User: Which surface of the target does this nanobody cover? The target is a bacterial Rieske domain-containing protein.

Target sequence: MSTETSQTIRLASVKDIPEGEGREYRVGDLFVAIFRDQGEYYAIEDYCPHAGAPLNDGPVSQGAVTCMWHGWKFSLRDGSCMNIPRGFPVRTFPLKIEGEDIYVTLPTGDAPVNDMNQES

Starting nanobody: QVQLVESGGGLVQAGDSLRLSCAASGRTSSIIMMGWFRQAPGKERERVASIKVEDGATDYADSVKGRFTISRDNAKRTLYLQMNTLKPEDTAVYYCAAIVPPPVSYWGQGTQVTVSS

Computed backbone of the complex, before any changes:
């Protein structure tokens, strides 16, 4: 059932990510931000499609993160841009917790991880 | 690796001016954007102003437009924030920040600005 197009890896402990905060993790050329909001954990690509700023240090509220630099707001659940007309979304990644360990499923090989052209 | 050190904070009265400086060191040639952010007690850190290295384009939070000016000197190692007509609500710790590709943020340790009436 699993393909060689993805891998699931441990990126963090639940203890690494305080409520309302995010942390950045690098896997190859992919940068992943893991956020905790209202007790839930989310993994998204740590790259704002507007100007390339990281998202991990942005404010988190009501299931969304706001980029610190120009205020684009993204749903942590599905990555959609919530406040800019025609704003590009961010990629989200499946996440699971086993004990205190956070595992994230990331694309490999067949997915264009670095094909993030600025089209906005 | 980039290190950022802020200075110039202090206690001032409403209506006064203050100029913050941020000295950048390390691999500063890779910086693509710099900015000033602030955090008041019990509040989220917010953007005050940013400047792009490539073209000098600036952006400001609505709350500071017309009062604050971001700039860089020609050596491109020092970022400034000129703060005019200061108000008590400008009281915060002010942070210098820089972005280096791939997207990595560097932050200074902050400088306190306190505006009393």

Model: It covers a patch made mostly of loops: the target's Y47, A53 and P54, the neighbouring M68, W69 and H70, and F31 on a strand. All three of the binder's CDRs take part, as does its framework. Numbering is sequential along each chain, with no antibody scheme. The structures and every effect on binding described here are computed, not measured.

Each variant is compared with the template, meaning the best design so far, which at first is the starting nanobody.

User: What does V104H do in the binder's CDR3?

Model: It is predicted to be harmless, with no real gain. Valine only grazes the target's P54, whereas the longer histidine reaches F31. That contact apparently adds little here, and the template stays as it is.

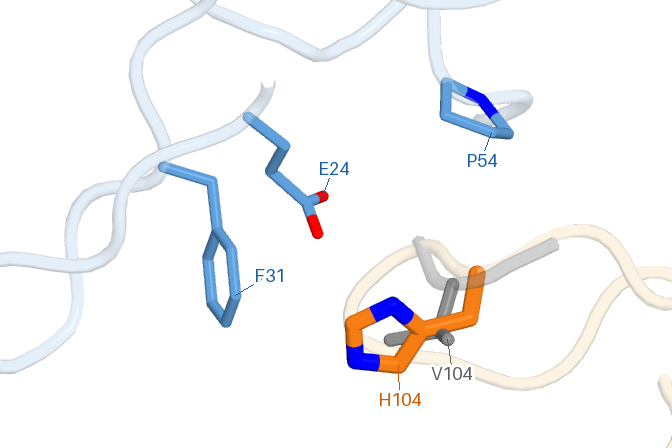
V104H near the target's E24, F31 and P54, with the old side chain gray, the new one orange and target residues blue. The close-ups each come from a single predicted structure, whose polar contacts are dashed; the discussion ignores those that don't recur across predictions.

User: And P103K, next door?

Model: Predicted affinity is lower. The proline rests against the target's Y47, A53 and P54, while the lysine variant cannot be placed reliably. A long, charged chain may be a poor substitute for a compact ring on this largely nonpolar surface. Proline stays.

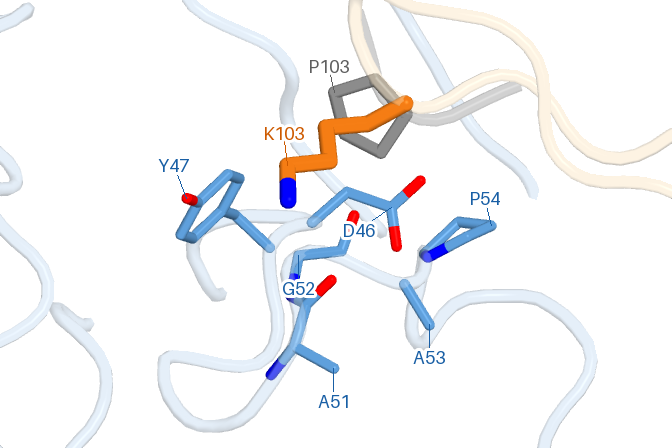
P103K laid onto the template's pose, with the target's Y47, A53 and P54.

User: What about P102L, also in CDR3?

Model: This substitution is predicted to be harmful and is dropped. P102 lies against the target's F31. Leucine could in principle suit an aromatic neighbour, but the variant's binding position is uncertain. Proline's restraint on the backbone may be what is missing.

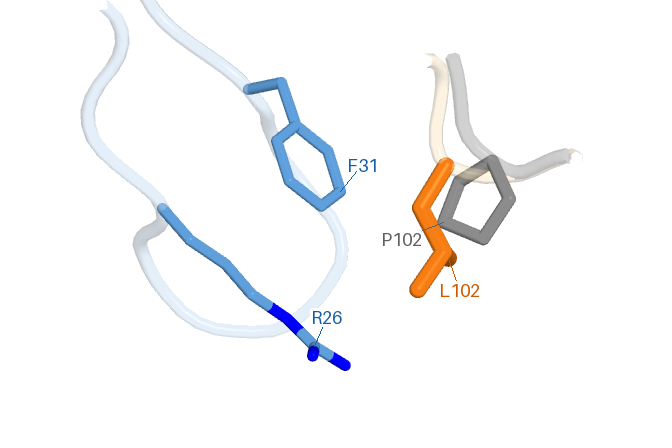
P102L with the target's R26 and F31.

User: How does D59S in CDR2 fare?

Model: Predicted affinity is much lower, so aspartate remains. It sits against the target's H70, and with serine no dependable binding arrangement emerges. A carboxylate can pair favorably with a histidine, and the shorter, neutral serine may be unable to stand in for it.

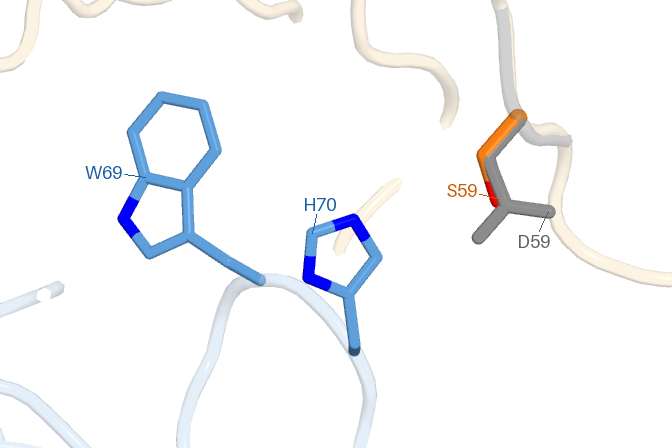
D59S laid onto the template's pose, beside the target's W69 and H70.

User: What happens with A97S, at the base of CDR3?

Model: The predicted affinity is essentially unchanged. Alanine touches the target's W69, and so does serine. There seems to be room for a hydroxyl but no reward for it, and the template keeps alanine.

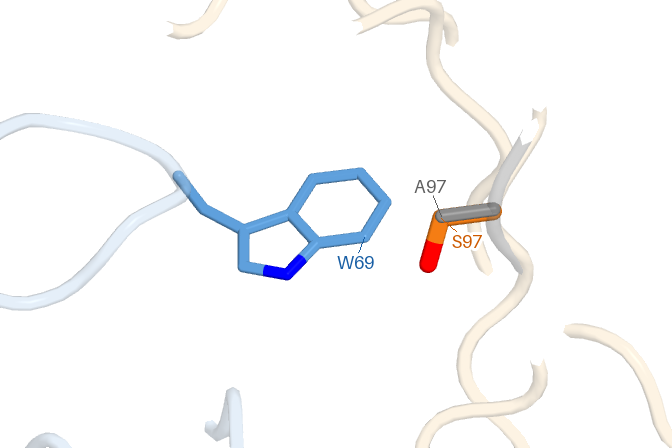
A97S beside the target's W69.

User: And S105D, further along that loop?

Model: It is predicted to be harmful and is not kept. The serine brushes the target's P54, D57 and W69, while the aspartate variant has no trustworthy pose. Repulsion is a plausible cause, since the substitution puts a negative charge near the target's acidic D57.

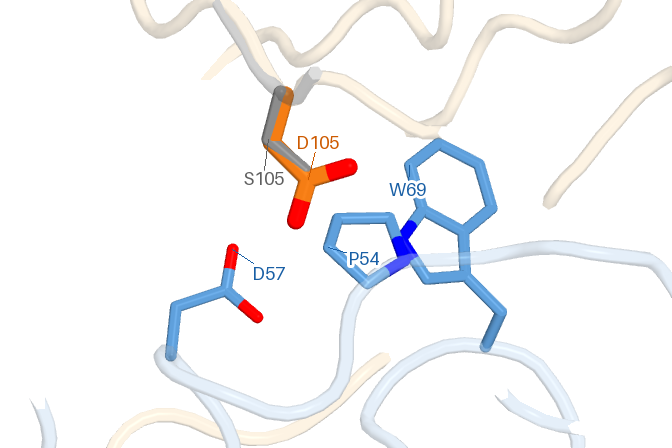
S105D laid onto the template's pose, with the target's P54, D57 and W69.

User: What does P101T do in CDR3?

Model: It is predicted to be helpful, and this variant becomes the template. Neither proline nor threonine makes a lasting contact with the target here, but the neighbours change partners. The binder's P102 leaves the target's F31 for Y47 and G52, and P103 gains D46. The benefit therefore looks indirect: removing this proline may let the loop settle differently.

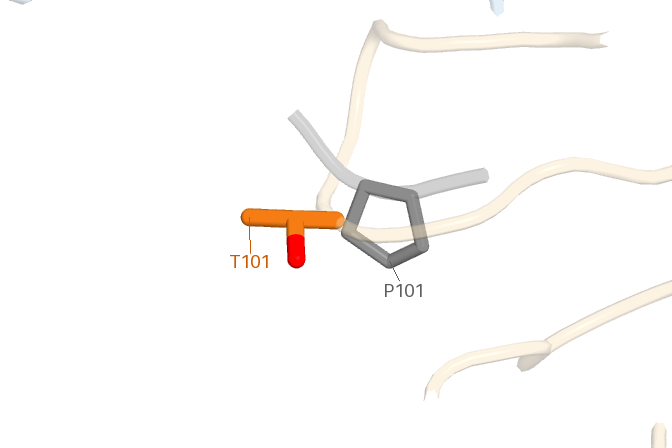
P101T, with no target residue close enough to be drawn.

User: With T101 in place, what about I99V in CDR3?

Model: Predicted affinity stays about level. Isoleucine contacts the target's A53 and W69. Valine, one carbon smaller, keeps both and adds P54, while the binder's M33 picks up the target's A51. These additions bring no clear advantage, so the template retains isoleucine.

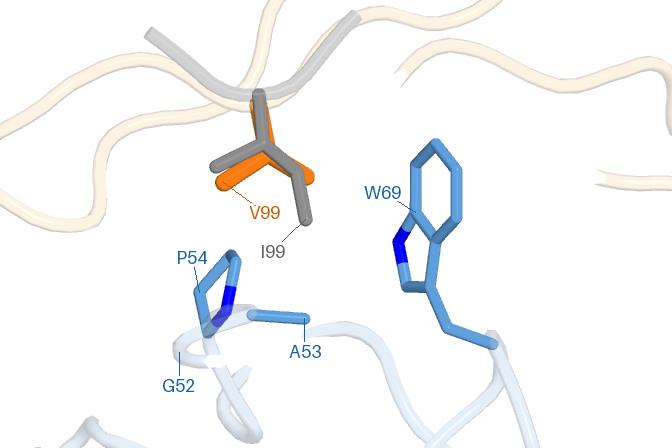
I99V among the target's G52, A53, P54 and W69.

User: And V104H on this template?

Model: Here predicted affinity is higher, and H104 is carried forward. In this template the valine lies against the target's F31, whereas histidine forms a hydrogen bond to E24, which valine's side chain cannot do. The binder's S105 also gains a hydrogen bond to D57, and I99 reaches P54. P102 returns to F31, giving up Y47 and G52, and P103 loses D46.

The same substitution makes no difference on the starting design, which suggests that T101 lets the loop bring histidine to the glutamate.

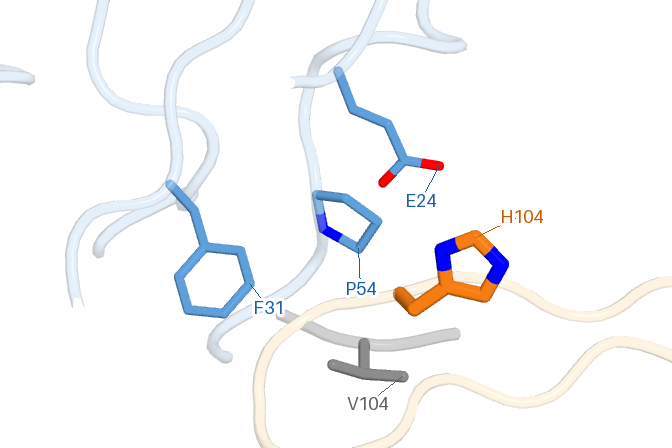
V104H with the target's E24, F31 and P54.

User: How does P103I compare?

Model: It is predicted to be very harmful and is discarded. Proline now nestles against the target's F31, Y47 and P54. Isoleucine keeps Y47 and P54 but loses F31, and the binder's P102 gains a contact with R26. Being nonpolar is apparently not enough, and the ring's shape or stiffness probably matters.

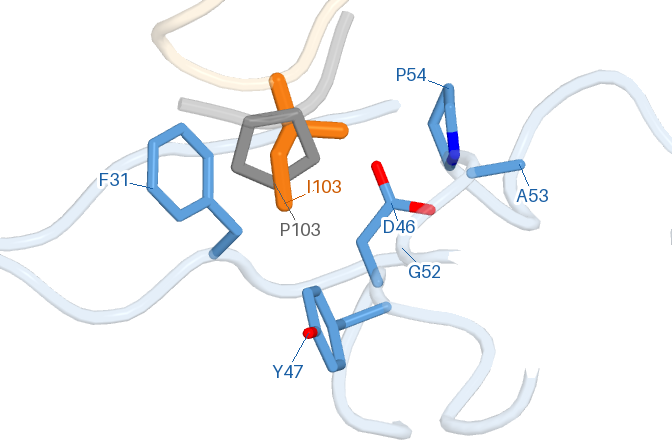
P103I among the target's F31, Y47 and P54.

User: What about P102L, now that T101 and H104 are present?

Model: Predicted affinity is lower, as it is on the starting design, so P102 stays. Both proline and leucine touch the target's F31, so the contacts do not explain the loss. Both results would fit a role for proline in shaping the loop.

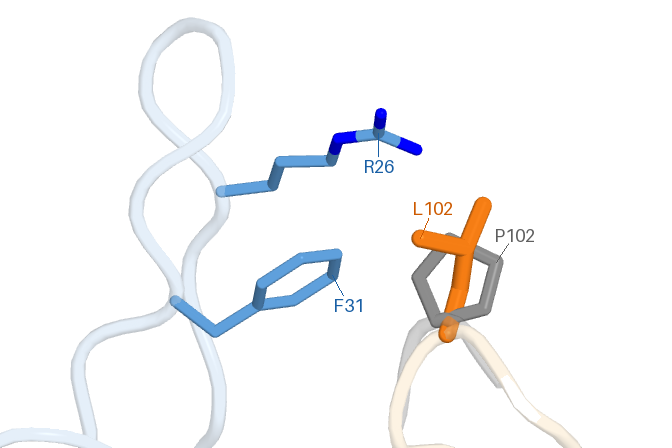
P102L beside the target's F31 and R26.

User: In CDR1, what does M33L do?

Model: A large drop in affinity is predicted, and methionine is retained. It spans the target's W69 and H70, whereas leucine reaches only W69. The binder's framework residue R47 comes into contact with H70, without making up the loss. Methionine's longer, unbranched chain probably fits along the two rings in a way leucine cannot.

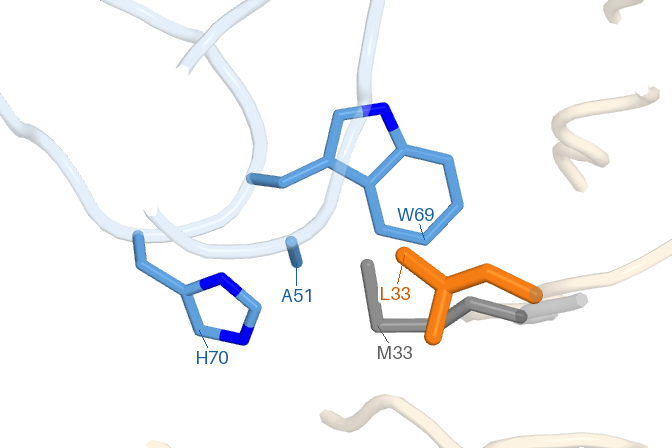
M33L with the target's A51, W69 and H70.

User: And S50V in CDR2?

Model: This one is predicted to be helpful, and V50 joins the template. Serine touches only the target's W69, while valine meets both W69 and H70. The binder's R47 no longer leans on W69. Replacing a small polar group with a branched nonpolar one probably fills the space beside these rings better.

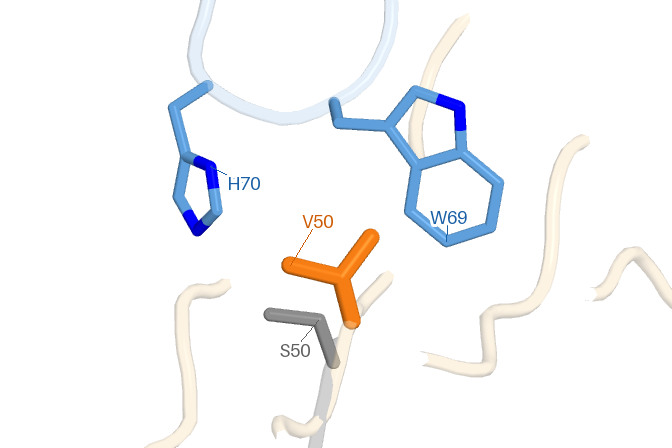
S50V beside the target's W69 and H70.

User: What is the effect of D59K?

Model: It is predicted to be strongly harmful, so D59 stays. The aspartate contacts the target's H70, but the modelling cannot settle on a position for the lysine variant. Neutral serine and positive lysine both fare badly here, which suggests that the negative charge matters, though aspartate's size and shape could contribute too.

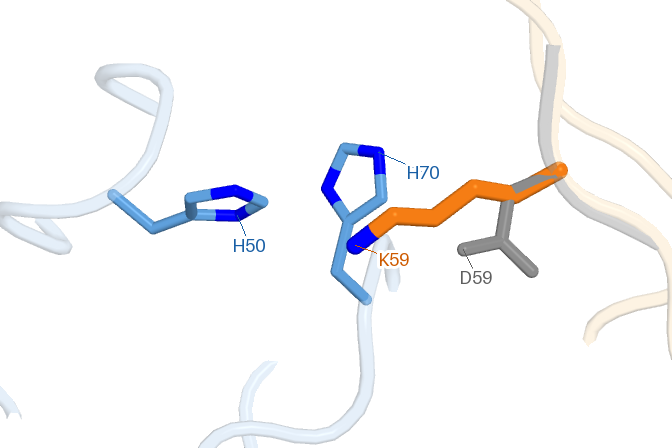
D59K laid onto the template's pose, with the target's H50 and H70.

User: How about I32L in CDR1?

Model: Predicted affinity falls sharply, and the substitution is rejected. Isoleucine only skims the target's A51, and leucine has no consistent contact. Yet the whole pose shifts, and the binder loses its P102 contact with F31, its P103 contact with Y47 and its H104 hydrogen bond to E24. I32 may support the arrangement of the binding loops, a job that could depend on where the side chain branches.

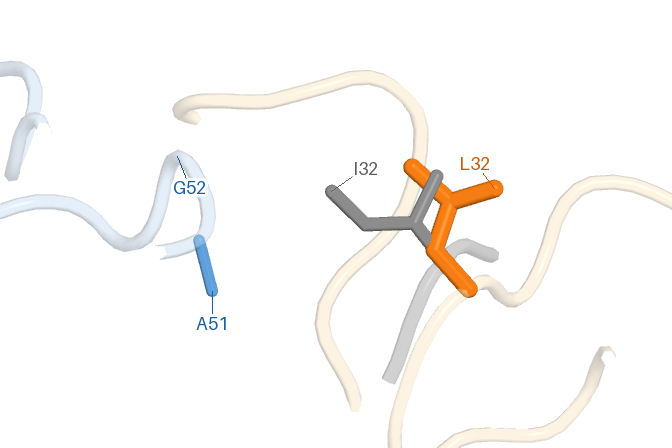
I32L near the target's A51 and G52.

User: What does P103A do?

Model: The variant has a much lower predicted affinity and is set aside. Proline's close fit against the target's F31, Y47 and P54 gives way to glancing contacts with E24, D46, Y47, G52 and P54. Lysine, isoleucine and alanine differ widely, yet all fall short, which points to the proline ring itself.

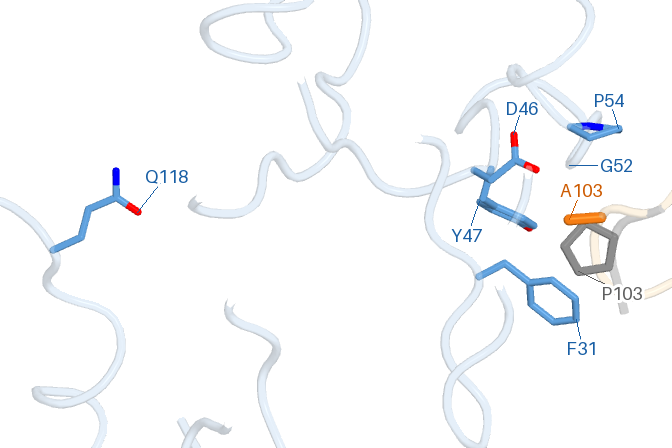
P103A with the target's F31, D46, Y47, G52 and P54.

User: And I99V, with H104 and V50 in the template?

Model: This time it is predicted to be helpful, and it is kept. Valine touches the target's A53, P54 and W69, just as isoleucine does. The binder's M33 gains A51, while S105 loses its hydrogen bond to D57. The smaller side chain may allow a closer fit, but M33 also gains A51 in the earlier, neutral I99V variant, so the contacts do not fully explain the difference.

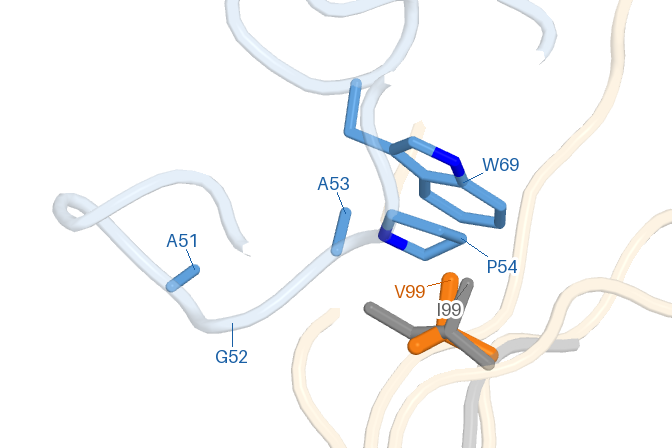
I99V among the target's A51, A53, P54 and W69.

User: Which design is best overall?

Model: The one carrying S50V, I99V, P101T and V104H. Its predicted affinity is far higher than that of the starting nanobody, and its interface is modelled with confidence.

Final sequence: QVQLVESGGGLVQAGDSLRLSCAASGRTSSIIMMGWFRQAPGKERERVAVIKVEDGATDYADSVKGRFTISRDNAKRTLYLQMNTLKPEDTAVYYCAAVVTPPHSYWGQGTQVTVSS

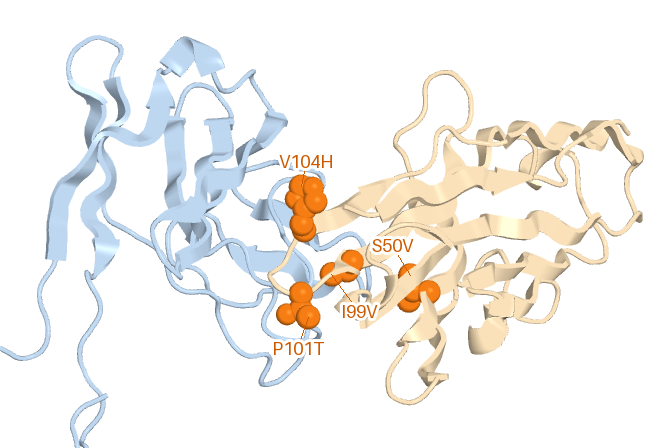
The final complex, with the target pale blue, the binder pale orange and the side chains that differ from the start as orange spheres.

User: So what does this target want from a binder?

Model: The predictions favor a mostly nonpolar cradle around the target's W69, formed by the binder's M33, F37, V50, A97 and V99. Methionine at 33 and valine at 50 also reach H70, where aspartate is the preferred partner at 59. Position 97 accepts either alanine or serine. The framework's F37, R45 and W107 cover the target's M68, and W107 forms a hydrogen bond to D57, though no variant tests these framework residues.

In CDR3, the predictions favor proline at 102 and 103, against the target's F31 and Y47, but threonine over proline at 101. Histidine at 104 supplies a hydrogen bond to E24. Its benefit, like that of valine at 99, appears only after other substitutions, so a neutral change can be worth revisiting.

They argue against replacing P102, P103 or D59, and against an acidic residue at 105 near the target's D57. Leucine is also disfavored at 32 and 33, however conservative those swaps look.